A nanobody on the loop-rich face of a bacterial reductase, trial by trial

The target is 3-oxoacyl-ACP reductase from Archangium, and its site poses a mixed chemical problem. Glycine-rich loops offer little side chain to hold. Charges of both signs lie close together, with Asp36 and Asp95 near Arg94, Lys100 and Lys118. Beside them is a greasy patch that includes Ile203, Val205, Met206, Leu211 and Val214. A binder has to satisfy all of this at once.

Target sequence: MKVSELKVVVTGAAGGLGRHFCLSLCREGASVAAVDLNADGLTSLARDAEGLPGKLRTYSADVTRPEDTGEVVRRAQAELGPLNGLVNNAGIARDGRLLKVDERREEVLRMPREQWQKVLDVNLTGPFYMAREVAAAMVESKTRPGIIINISSISRHGIVGQANYSAAKAGVAVSSRVWAQELAPFGIRVVAIAPGFVRTGLIGVMSQEALEDVVSRVPMARLGEPEEIYAGLRFSIECDYFNGRCLDIDGGLGV

The binder is a nanobody, a single antibody domain that makes contact mainly through three loops, CDR1 to CDR3. Its residues are numbered sequentially along the chain, not by an antibody scheme.

Starting nanobody: QVQLVESGGGLVQAGGSLRLSCAVSGRTFSDYDMGWFRQAPGKEREFVAGISWDGDRTYVADSAKGRFTISRDNAKNSVYLQMDSLKPEDTALYYCAAFDFTGIPGLFFIDGSVYWGQGTQVTVSS

Predicted starting complex, target first:
Amino acid sequence: MKVSELKVVVTGAAGGLGRHFCLSLCREGASVAAVDLNADGLTSLARDAEGLPGKLRTYSADVTRPEDTGEVVRRAQAELGPLNGLVNNAGIARDGRLLKVDERREEVLRMPREQWQKVLDVNLTGPFYMAREVAAAMVESKTRPGIIINISSISRHGIVGQANYSAAKAGVAVSSRVWAQELAPFGIRVVAIAPGFVRTGLIGVMSQEALEDVVSRVPMARLGEPEEIYAGLRFSIECDYFNGRCLDIDGGLGV
Amino acid sequence: QVQLVESGGGLVQAGGSLRLSCAVSGRTFSDYDMGWFRQAPGKEREFVAGISWDGDRTYVADSAKGRFTISRDNAKNSVYLQMDSLKPEDTALYYCAAFDFTGIPGLFFIDGSVYWGQGTQVTVSS
């Protein structure tokens, strides 16, 4: 597929990697439906996209609500034409351990259900809703070829303090393999991208000590840049034989 | 829609103290990691301090360590910055921020979007 022919939904679009994906896709001529809960962030994104070769439309929506995901797909098709792509990028972290021992109070604190469930709702169930709605729309409109890209993480292999996040990110990687097989008859590829530690946001708010710790774990001795993850996104779009796999972009980090 | 309103800025002599407050309205306050940023004239906006959604973890920039303390009161939907031992180089417009997504613990990767307040001016005279 060519990036310039994409009519693609990107979730988590208001900031971080999602913002970079939206702008980079627009620079290469894609039509982008940018989805996020943060309306001010979407307005800022739309302003930054002005004058780029592609098109961008914004949709304030909660990916954990199935009615929202159906409505976004309907509206995006009305405004941009038949969709042929999805980037499931929305995600949150509510890191914590299974147990926390408070020796002063002699208490064993448990990870609350809400901390666990909220991460699964956004990072696992949301991608399912979006993939279902976009894939169904492509089949119904007989749009092919199509591409679904799920943003996983190096954490899919397990990181201490991230059992909820790791479970969700492992789940989207596994689901990508399953959906690739199921959707192949319709000309739809499904892949995952697993970033490592990436310099996102306006601020590298790391202490020097925390930065040195992270860098020491990465064989390439640096953070990745958002554009390096986008290179993987572009490869996934353009390589028509790449399907049902997870592309690790992590500087050689082993977890 | 999340709205943030800072207060408590003003003029103070070097060595003095101020306490900044940020009132948060709109969405559930306890869903957000919170932070304070500052911007001096002609400089980039920089991180000052952050506090996790549950208040369990705090992070303070090297320039403010030992002098500034961040706290939150989820019952009052408020976040605070206690600034002690103020220096003239602390003069800036101070912004409250709410993070729609959290970063990795200890790494402060802010992936996602940020809601900003309007800012409150802090001026430290020599």

In the starting model, CDR1 and CDR2 placed Asp31 and Asp56 against the target's Lys118 and Lys100, while the long CDR3 covered the glycine loops and the greasy patch. Structures and binding outcomes alike are computed here; nothing was measured. Each trial was compared with the running best, which changed only where stated.

Trial 1. The mutation was Thr102→Arg, in CDR3, and the variant was expected to be a weaker binder than the starting design. Thr102 had only grazed the target's Ala93. The model gave no dependable placement for Arg102, so the contacts cannot explain the loss. The start remained the running best.

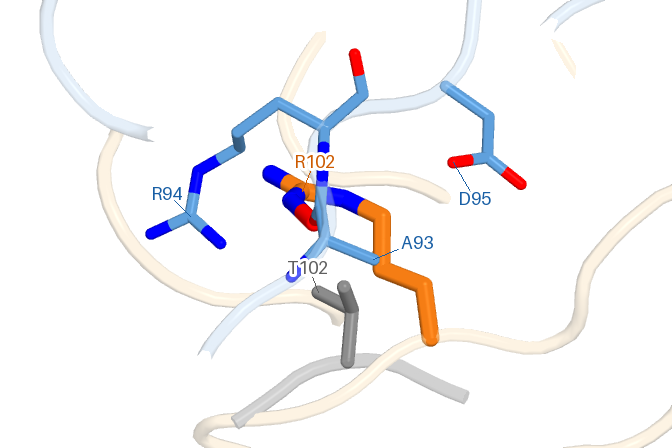
Close-up of Thr102→Arg, with the old side chain in gray, the new one in orange and target residues Ala93, Arg94 and Asp95 in blue. Each close-up shows one of several predicted models, with close polar atoms joined by dashes; the description keeps to bonds found in a majority of the models.

Trial 2. Ser113→Asp, near the end of CDR3, was expected to be a much weaker binder. Ser113 had packed against the target's Ala14 and Asn38 and hydrogen-bonded to Asn38. The variant's pose was unreliable, but a likely reason is that a negative charge suits this spot poorly, with the target's Asp36 nearby. The mutation was dropped.

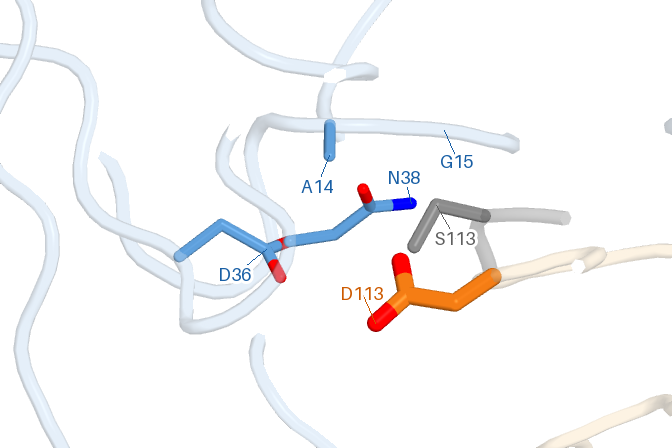
Close-up of Ser113→Asp beside target residues Ala14, Gly15, Asp36 and Asn38.

Trial 3. Next came Gly112→Lys, one position earlier in CDR3, and it too was expected to be a much weaker binder. Gly112 lay lightly against the target's Gly15 and Gly16. No trustworthy pose emerged for the lysine; its bulk, where there had been no side chain, may be the problem. The running best was unchanged.

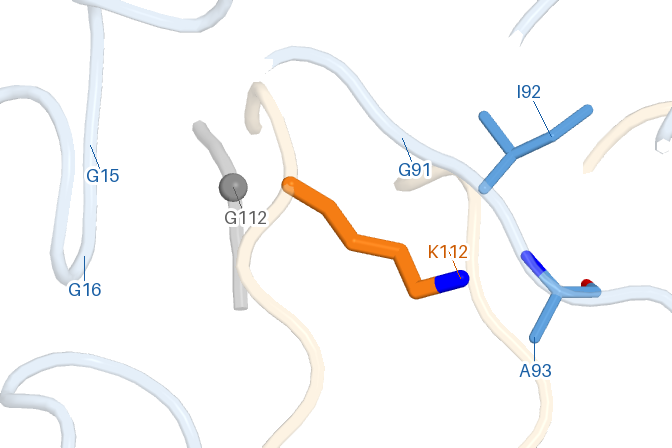
Close-up of Gly112→Lys with target residues Gly15, Gly16, Gly91, Ile92 and Ala93.

Trial 4. Gly106→Ala, in the middle of CDR3, was expected to be a weaker binder. The glycine had made only slight contact with the target's Ala210. The variant could not be placed with confidence, though the result hints that even one added methyl group is unwelcome here. Gly106 was kept.

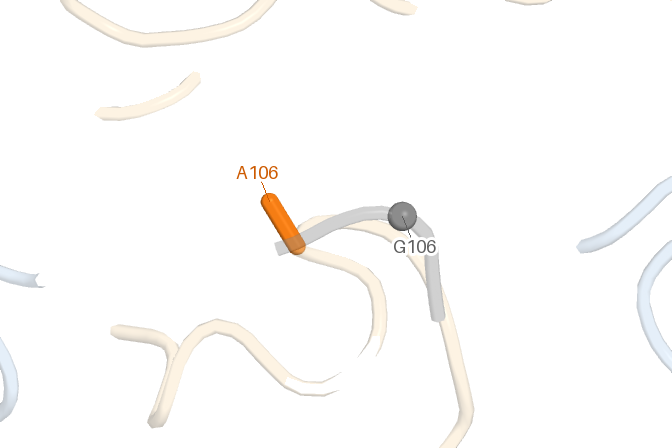
Close-up of Gly106→Ala, with no target residue close enough to be drawn.

Trial 5. Arg27→Lys, in CDR1, was expected to be a much weaker binder. Arg27 had just brushed the target's Leu37, and both side chains are positively charged. With so little contact before and no reliable pose after, the size of the drop is unexplained. Arg27 stayed.

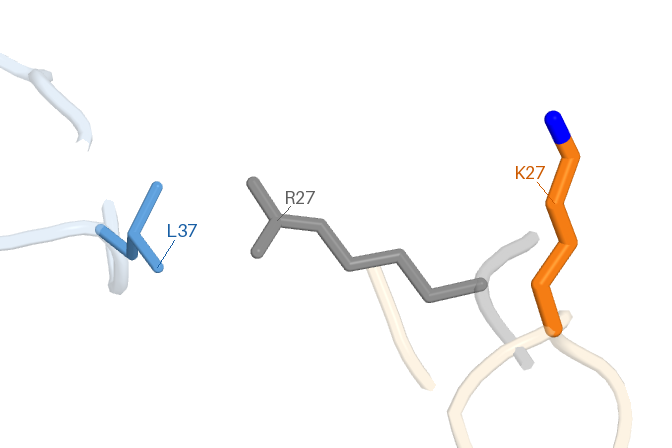
Close-up of Arg27→Lys near target residue Leu37.

Trial 6. Phe108→Asn, in CDR3, was expected to be a weaker binder. Phe108 had packed on the target's Met206. The asparagine's own position was uncertain, but a small polar side chain is probably a poorer partner for that greasy surface. The start was still the running best.

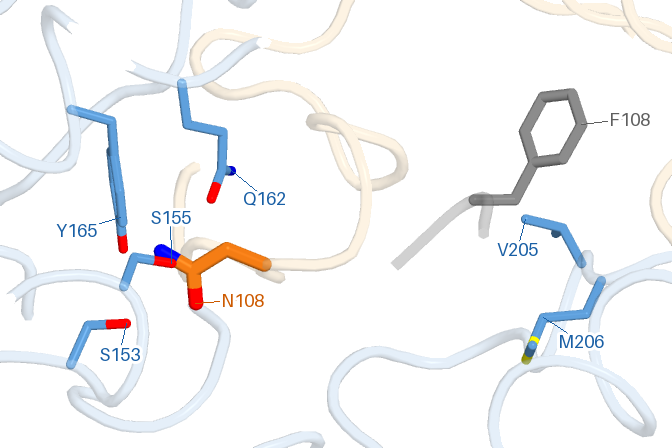
Close-up of Phe108→Asn, laid onto the earlier design's pose, with target residues Ser153, Ser155, Gln162, Tyr165, Val205 and Met206.

Trial 7. Asp111→Ile, in CDR3, was expected to be a much stronger binder, and it became the running best. The aspartate's side chain had hydrogen-bonded to the backbone of the target's Leu17; the isoleucine instead packed on Ile92 and Ala93. A greasy side chain probably suits those apolar neighbors better than an acid did. Elsewhere, Thr102 gained hydrogen bonds to the target's Asp95 and Gln162, and Ile104 moved its packing from Phe197 to Val214.

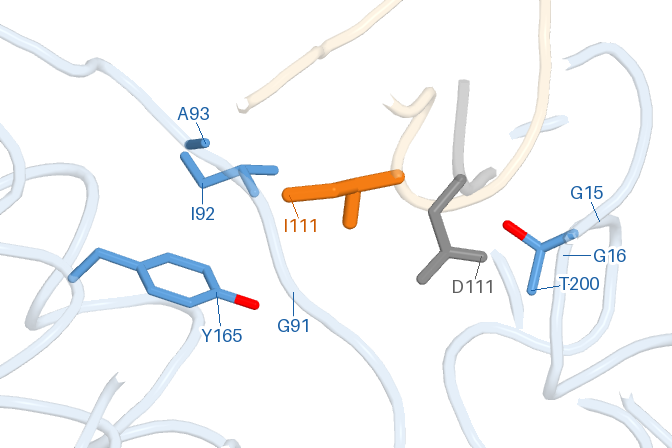
Close-up of Asp111→Ile with target residues Gly15, Gly16, Gly91, Ile92, Ala93, Tyr165 and Thr200.

Trial 8. Thr102→Arg was tried again, now alongside Ile111, and was expected to be a much weaker binder. This time the threonine had more to lose: its hydrogen bonds to the target's Asp95 and Gln162. Giving those up may account for part of the drop, but the arginine again had no dependable pose. Thr102 was retained.

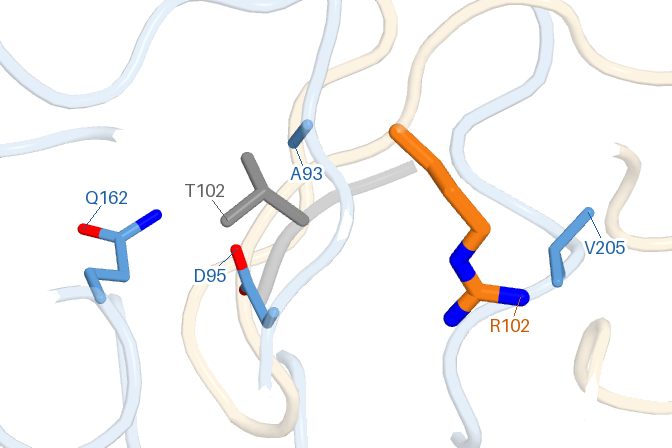
Close-up of Thr102→Arg with target residues Ala93, Asp95, Gln162 and Val205.

Trial 9. Asp56→Gly, in CDR2, was expected to bind about as well as the running best. Asp56 had formed a salt bridge with the target's Lys100, and the glycine kept no lasting contact. That salt bridge therefore seems to add little to predicted binding. With no gain to show, the mutation was not carried forward.

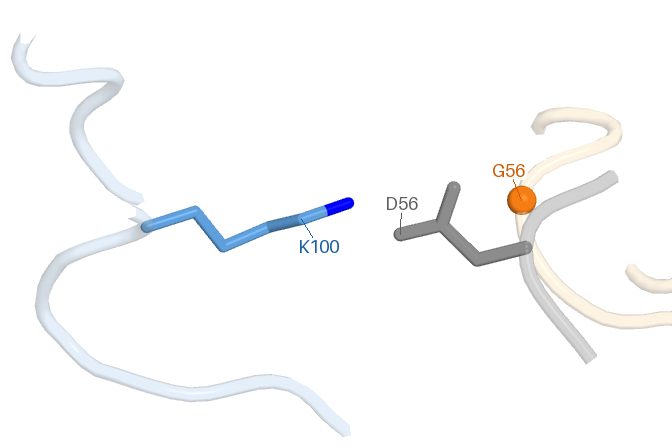
Close-up of Asp56→Gly near target residue Lys100.

Trial 10. Gly106→Val was expected to be a much weaker binder. In the running best, Gly106 sat lightly against the target's Met206, Ser207 and Ala210. The valine could not be placed reliably, but its branched side chain may simply be too large for this spot. The glycine was kept once more.

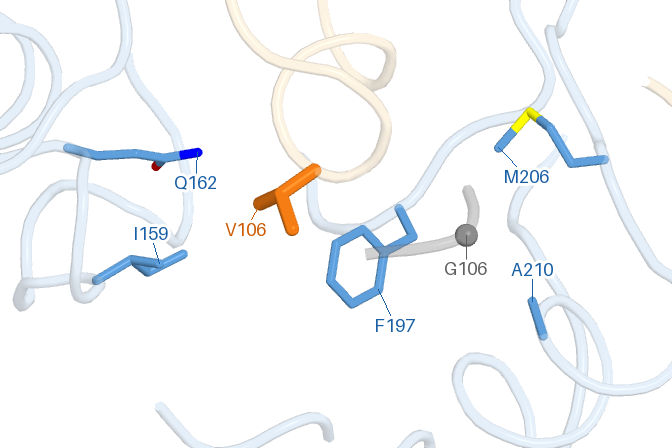
Close-up of Gly106→Val, laid onto the earlier design's pose, with target residues Ile159, Gln162, Phe197, Met206 and Ala210.

Trial 11. Ile104→Gly + Ser113→Asp, both in CDR3, were expected to give a much weaker binder. Gly104 lost the packing of Ile104 on the target's Val214. Asp113 still packed on Asn38 and hydrogen-bonded to the backbone of Gly15, but its charge lay close to Asp36, a plausible source of repulsion. Thr102 also lost its hydrogen bonds to Asp95 and Gln162. The two mutations' shares cannot be separated, and neither was kept.

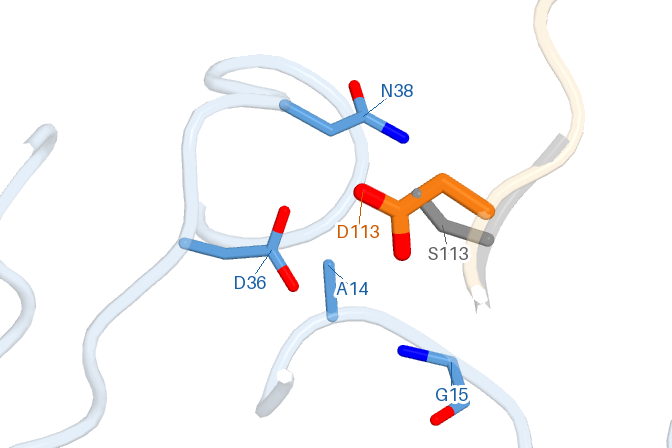
Close-up of Ser113→Asp from the double mutant, with target residues Ala14, Gly15, Asp36 and Asn38.

Trial 12. Asp31→Glu, in CDR1, was expected to be neither a stronger nor a weaker binder. Both residues made a salt bridge with the target's Lys118 and a backbone hydrogen bond to Arg94. Either acid's length appears to serve. The running best kept its aspartate.

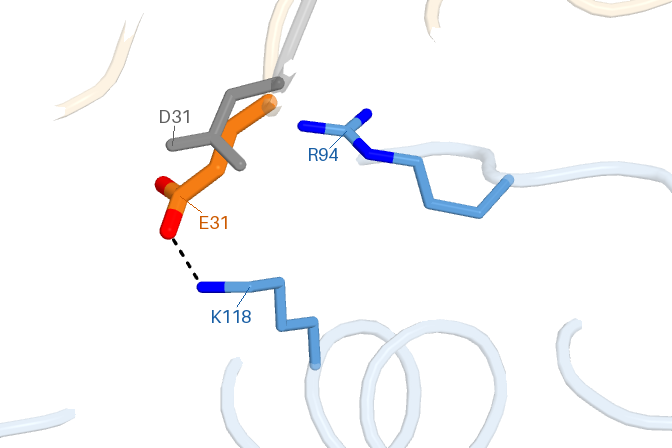
Close-up of Asp31→Glu with target residues Arg94 and Lys118.

Trial 13. Phe101→Glu, in CDR3, was expected to be a weaker binder. Phe101 had only skimmed the target's Ala93 and Asp95, whereas Glu101 packed on Gly91, Ile92 and Tyr165 and hydrogen-bonded to Tyr165. The likely cost was next door: Asp100 lost its salt bridge with Arg94 and ended up near the like-charged Asp36, and Thr102 lost its hydrogen bonds. Phe101 remained.

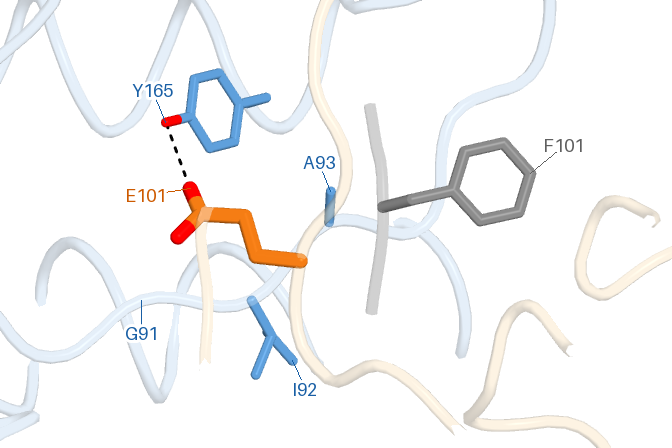
Close-up of Phe101→Glu with target residues Gly91, Ile92, Ala93 and Tyr165.

Trial 14. Phe101→Met + Phe108→Leu, both in CDR3, were expected to give a stronger binder, and the pair became the running best. Met101 touched the target's Ala93 and Asp95 as lightly as the phenylalanine had. Leu108 gave up packing on Gly204 and Met206, and a backbone hydrogen bond to Gly204, for slight contact with Val205 and Met206. These contacts do not explain the gain, and the credit cannot be divided between the two.

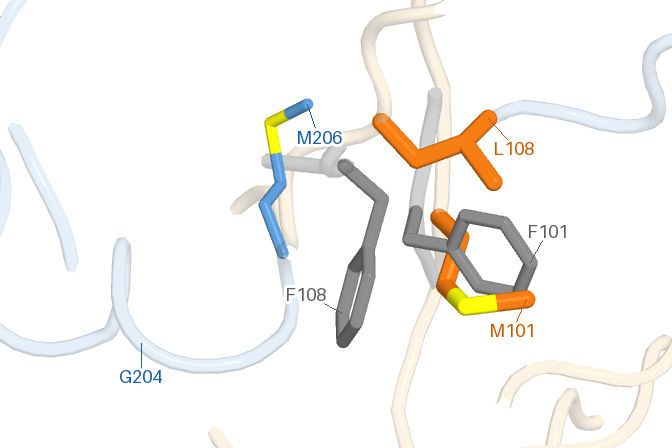
Close-up of Phe101→Met + Phe108→Leu with target residues Gly204 and Met206.

Trial 15. Gly112→Asn was expected to be a weaker binder. The glycine had lain lightly on the target's Gly15 and Gly16; the asparagine's side chain hydrogen-bonded to the backbone of Gly91. Phe109 lost its packing on Ile203, while Ile110 exchanged Leu202 for Ile203. The new hydrogen bond evidently did not offset the cost of a side chain here, and Gly112 stayed.

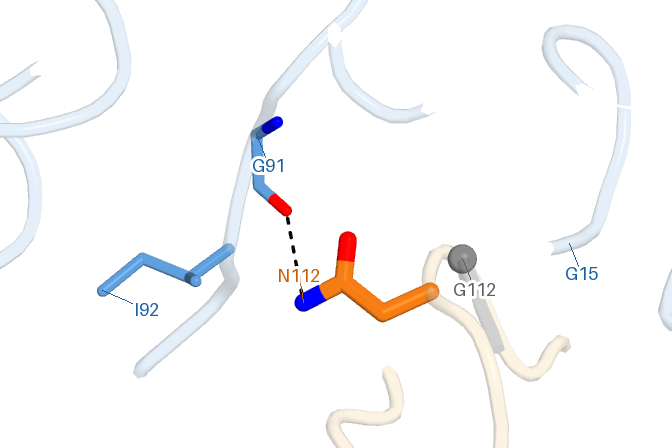
Close-up of Gly112→Asn with target residues Gly15, Gly91 and Ile92.

Trial 16. Asp100→Glu, early in CDR3, was expected to be a weaker binder. Both acids packed on the target's Ile92, but only the aspartate made a salt bridge with Arg94. Losing that charge pairing is the likeliest reason for the drop. The running best did not change.

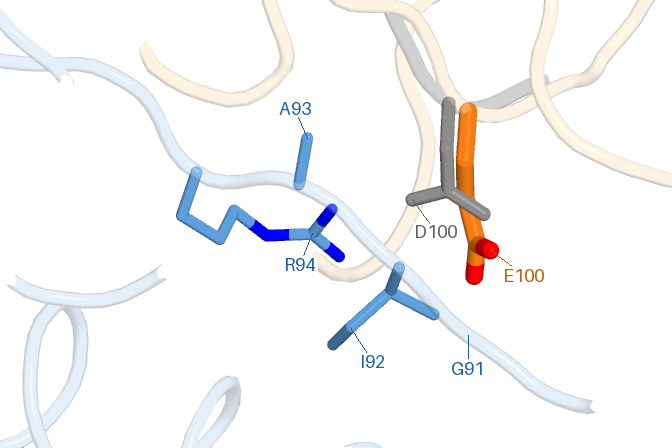
Close-up of Asp100→Glu with target residues Gly91, Ile92, Ala93 and Arg94.

Trial 17. Thr102→Arg was tried a third time, now alongside Met101, Leu108 and Ile111, and was expected to be a stronger binder; it became the running best. The threonine's hydrogen bonds to the target's Asp95 and Gln162 gave way to a salt bridge with Asp95 and packing on Ala93 and Tyr165. Opposite charges probably help here. Phe37 and Phe47, in the framework, also gained packing on Ile203, although Phe109 lost its own there.

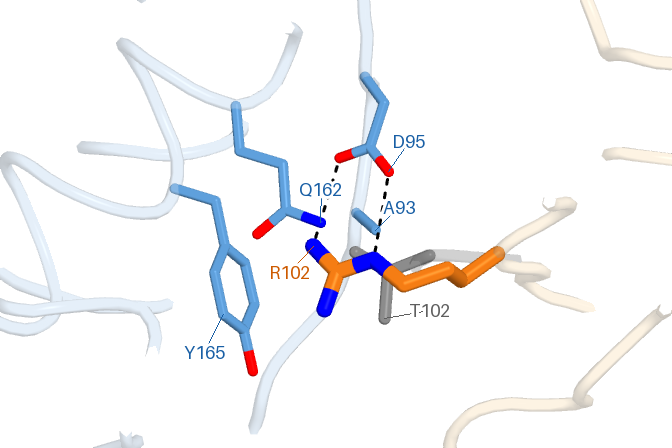
Close-up of Thr102→Arg with target residues Ala93, Asp95, Gln162 and Tyr165.

The best design overall is the one from trial 17. It carries Phe101→Met, Thr102→Arg, Phe108→Leu and Asp111→Ile, and is predicted to bind far more strongly than the start.

Final nanobody: QVQLVESGGGLVQAGGSLRLSCAVSGRTFSDYDMGWFRQAPGKEREFVAGISWDGDRTYVADSAKGRFTISRDNAKNSVYLQMDSLKPEDTALYYCAAFDMRGIPGLLFIIGSVYWGQGTQVTVSS

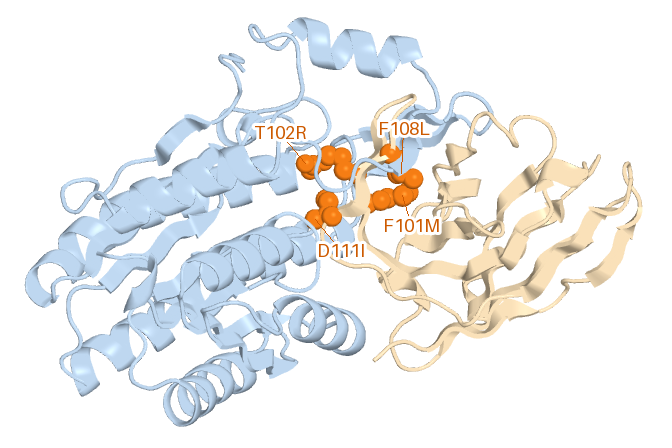
The whole final complex, with the target in pale blue, the nanobody in pale orange and the side chains that differ from the start as orange spheres.

What this target wants, according to the predictions, is a CDR3 that matches each patch in turn. At position 111 they favor a greasy side chain against the target's Ile92 and Ala93. At position 100 they favor aspartate, paired with Arg94, over the longer glutamate. Arginine at 102 can pair with Asp95, but it was favored only once Met101, Leu108 and Ile111 were all present, so it depends on its surroundings.

Near the glycine loops and Asn38, small residues do best. Gly112 should stay, since both lysine and asparagine were predicted to weaken binding, and Ser113 should not become aspartate, so close to Asp36. Gly106, beside Met206 and Ala210, tolerated neither alanine nor valine.

At 101 and 108, methionine and leucine were favored as a pair, with their separate effects unknown; glutamate at 101 and asparagine at 108 are best avoided. In CDR1, an acid of either length at 31 keeps the bridge to Lys118, and Arg27 is worth keeping even though its role is unclear. Asp56 in CDR2 looks dispensable, despite its salt bridge with Lys100.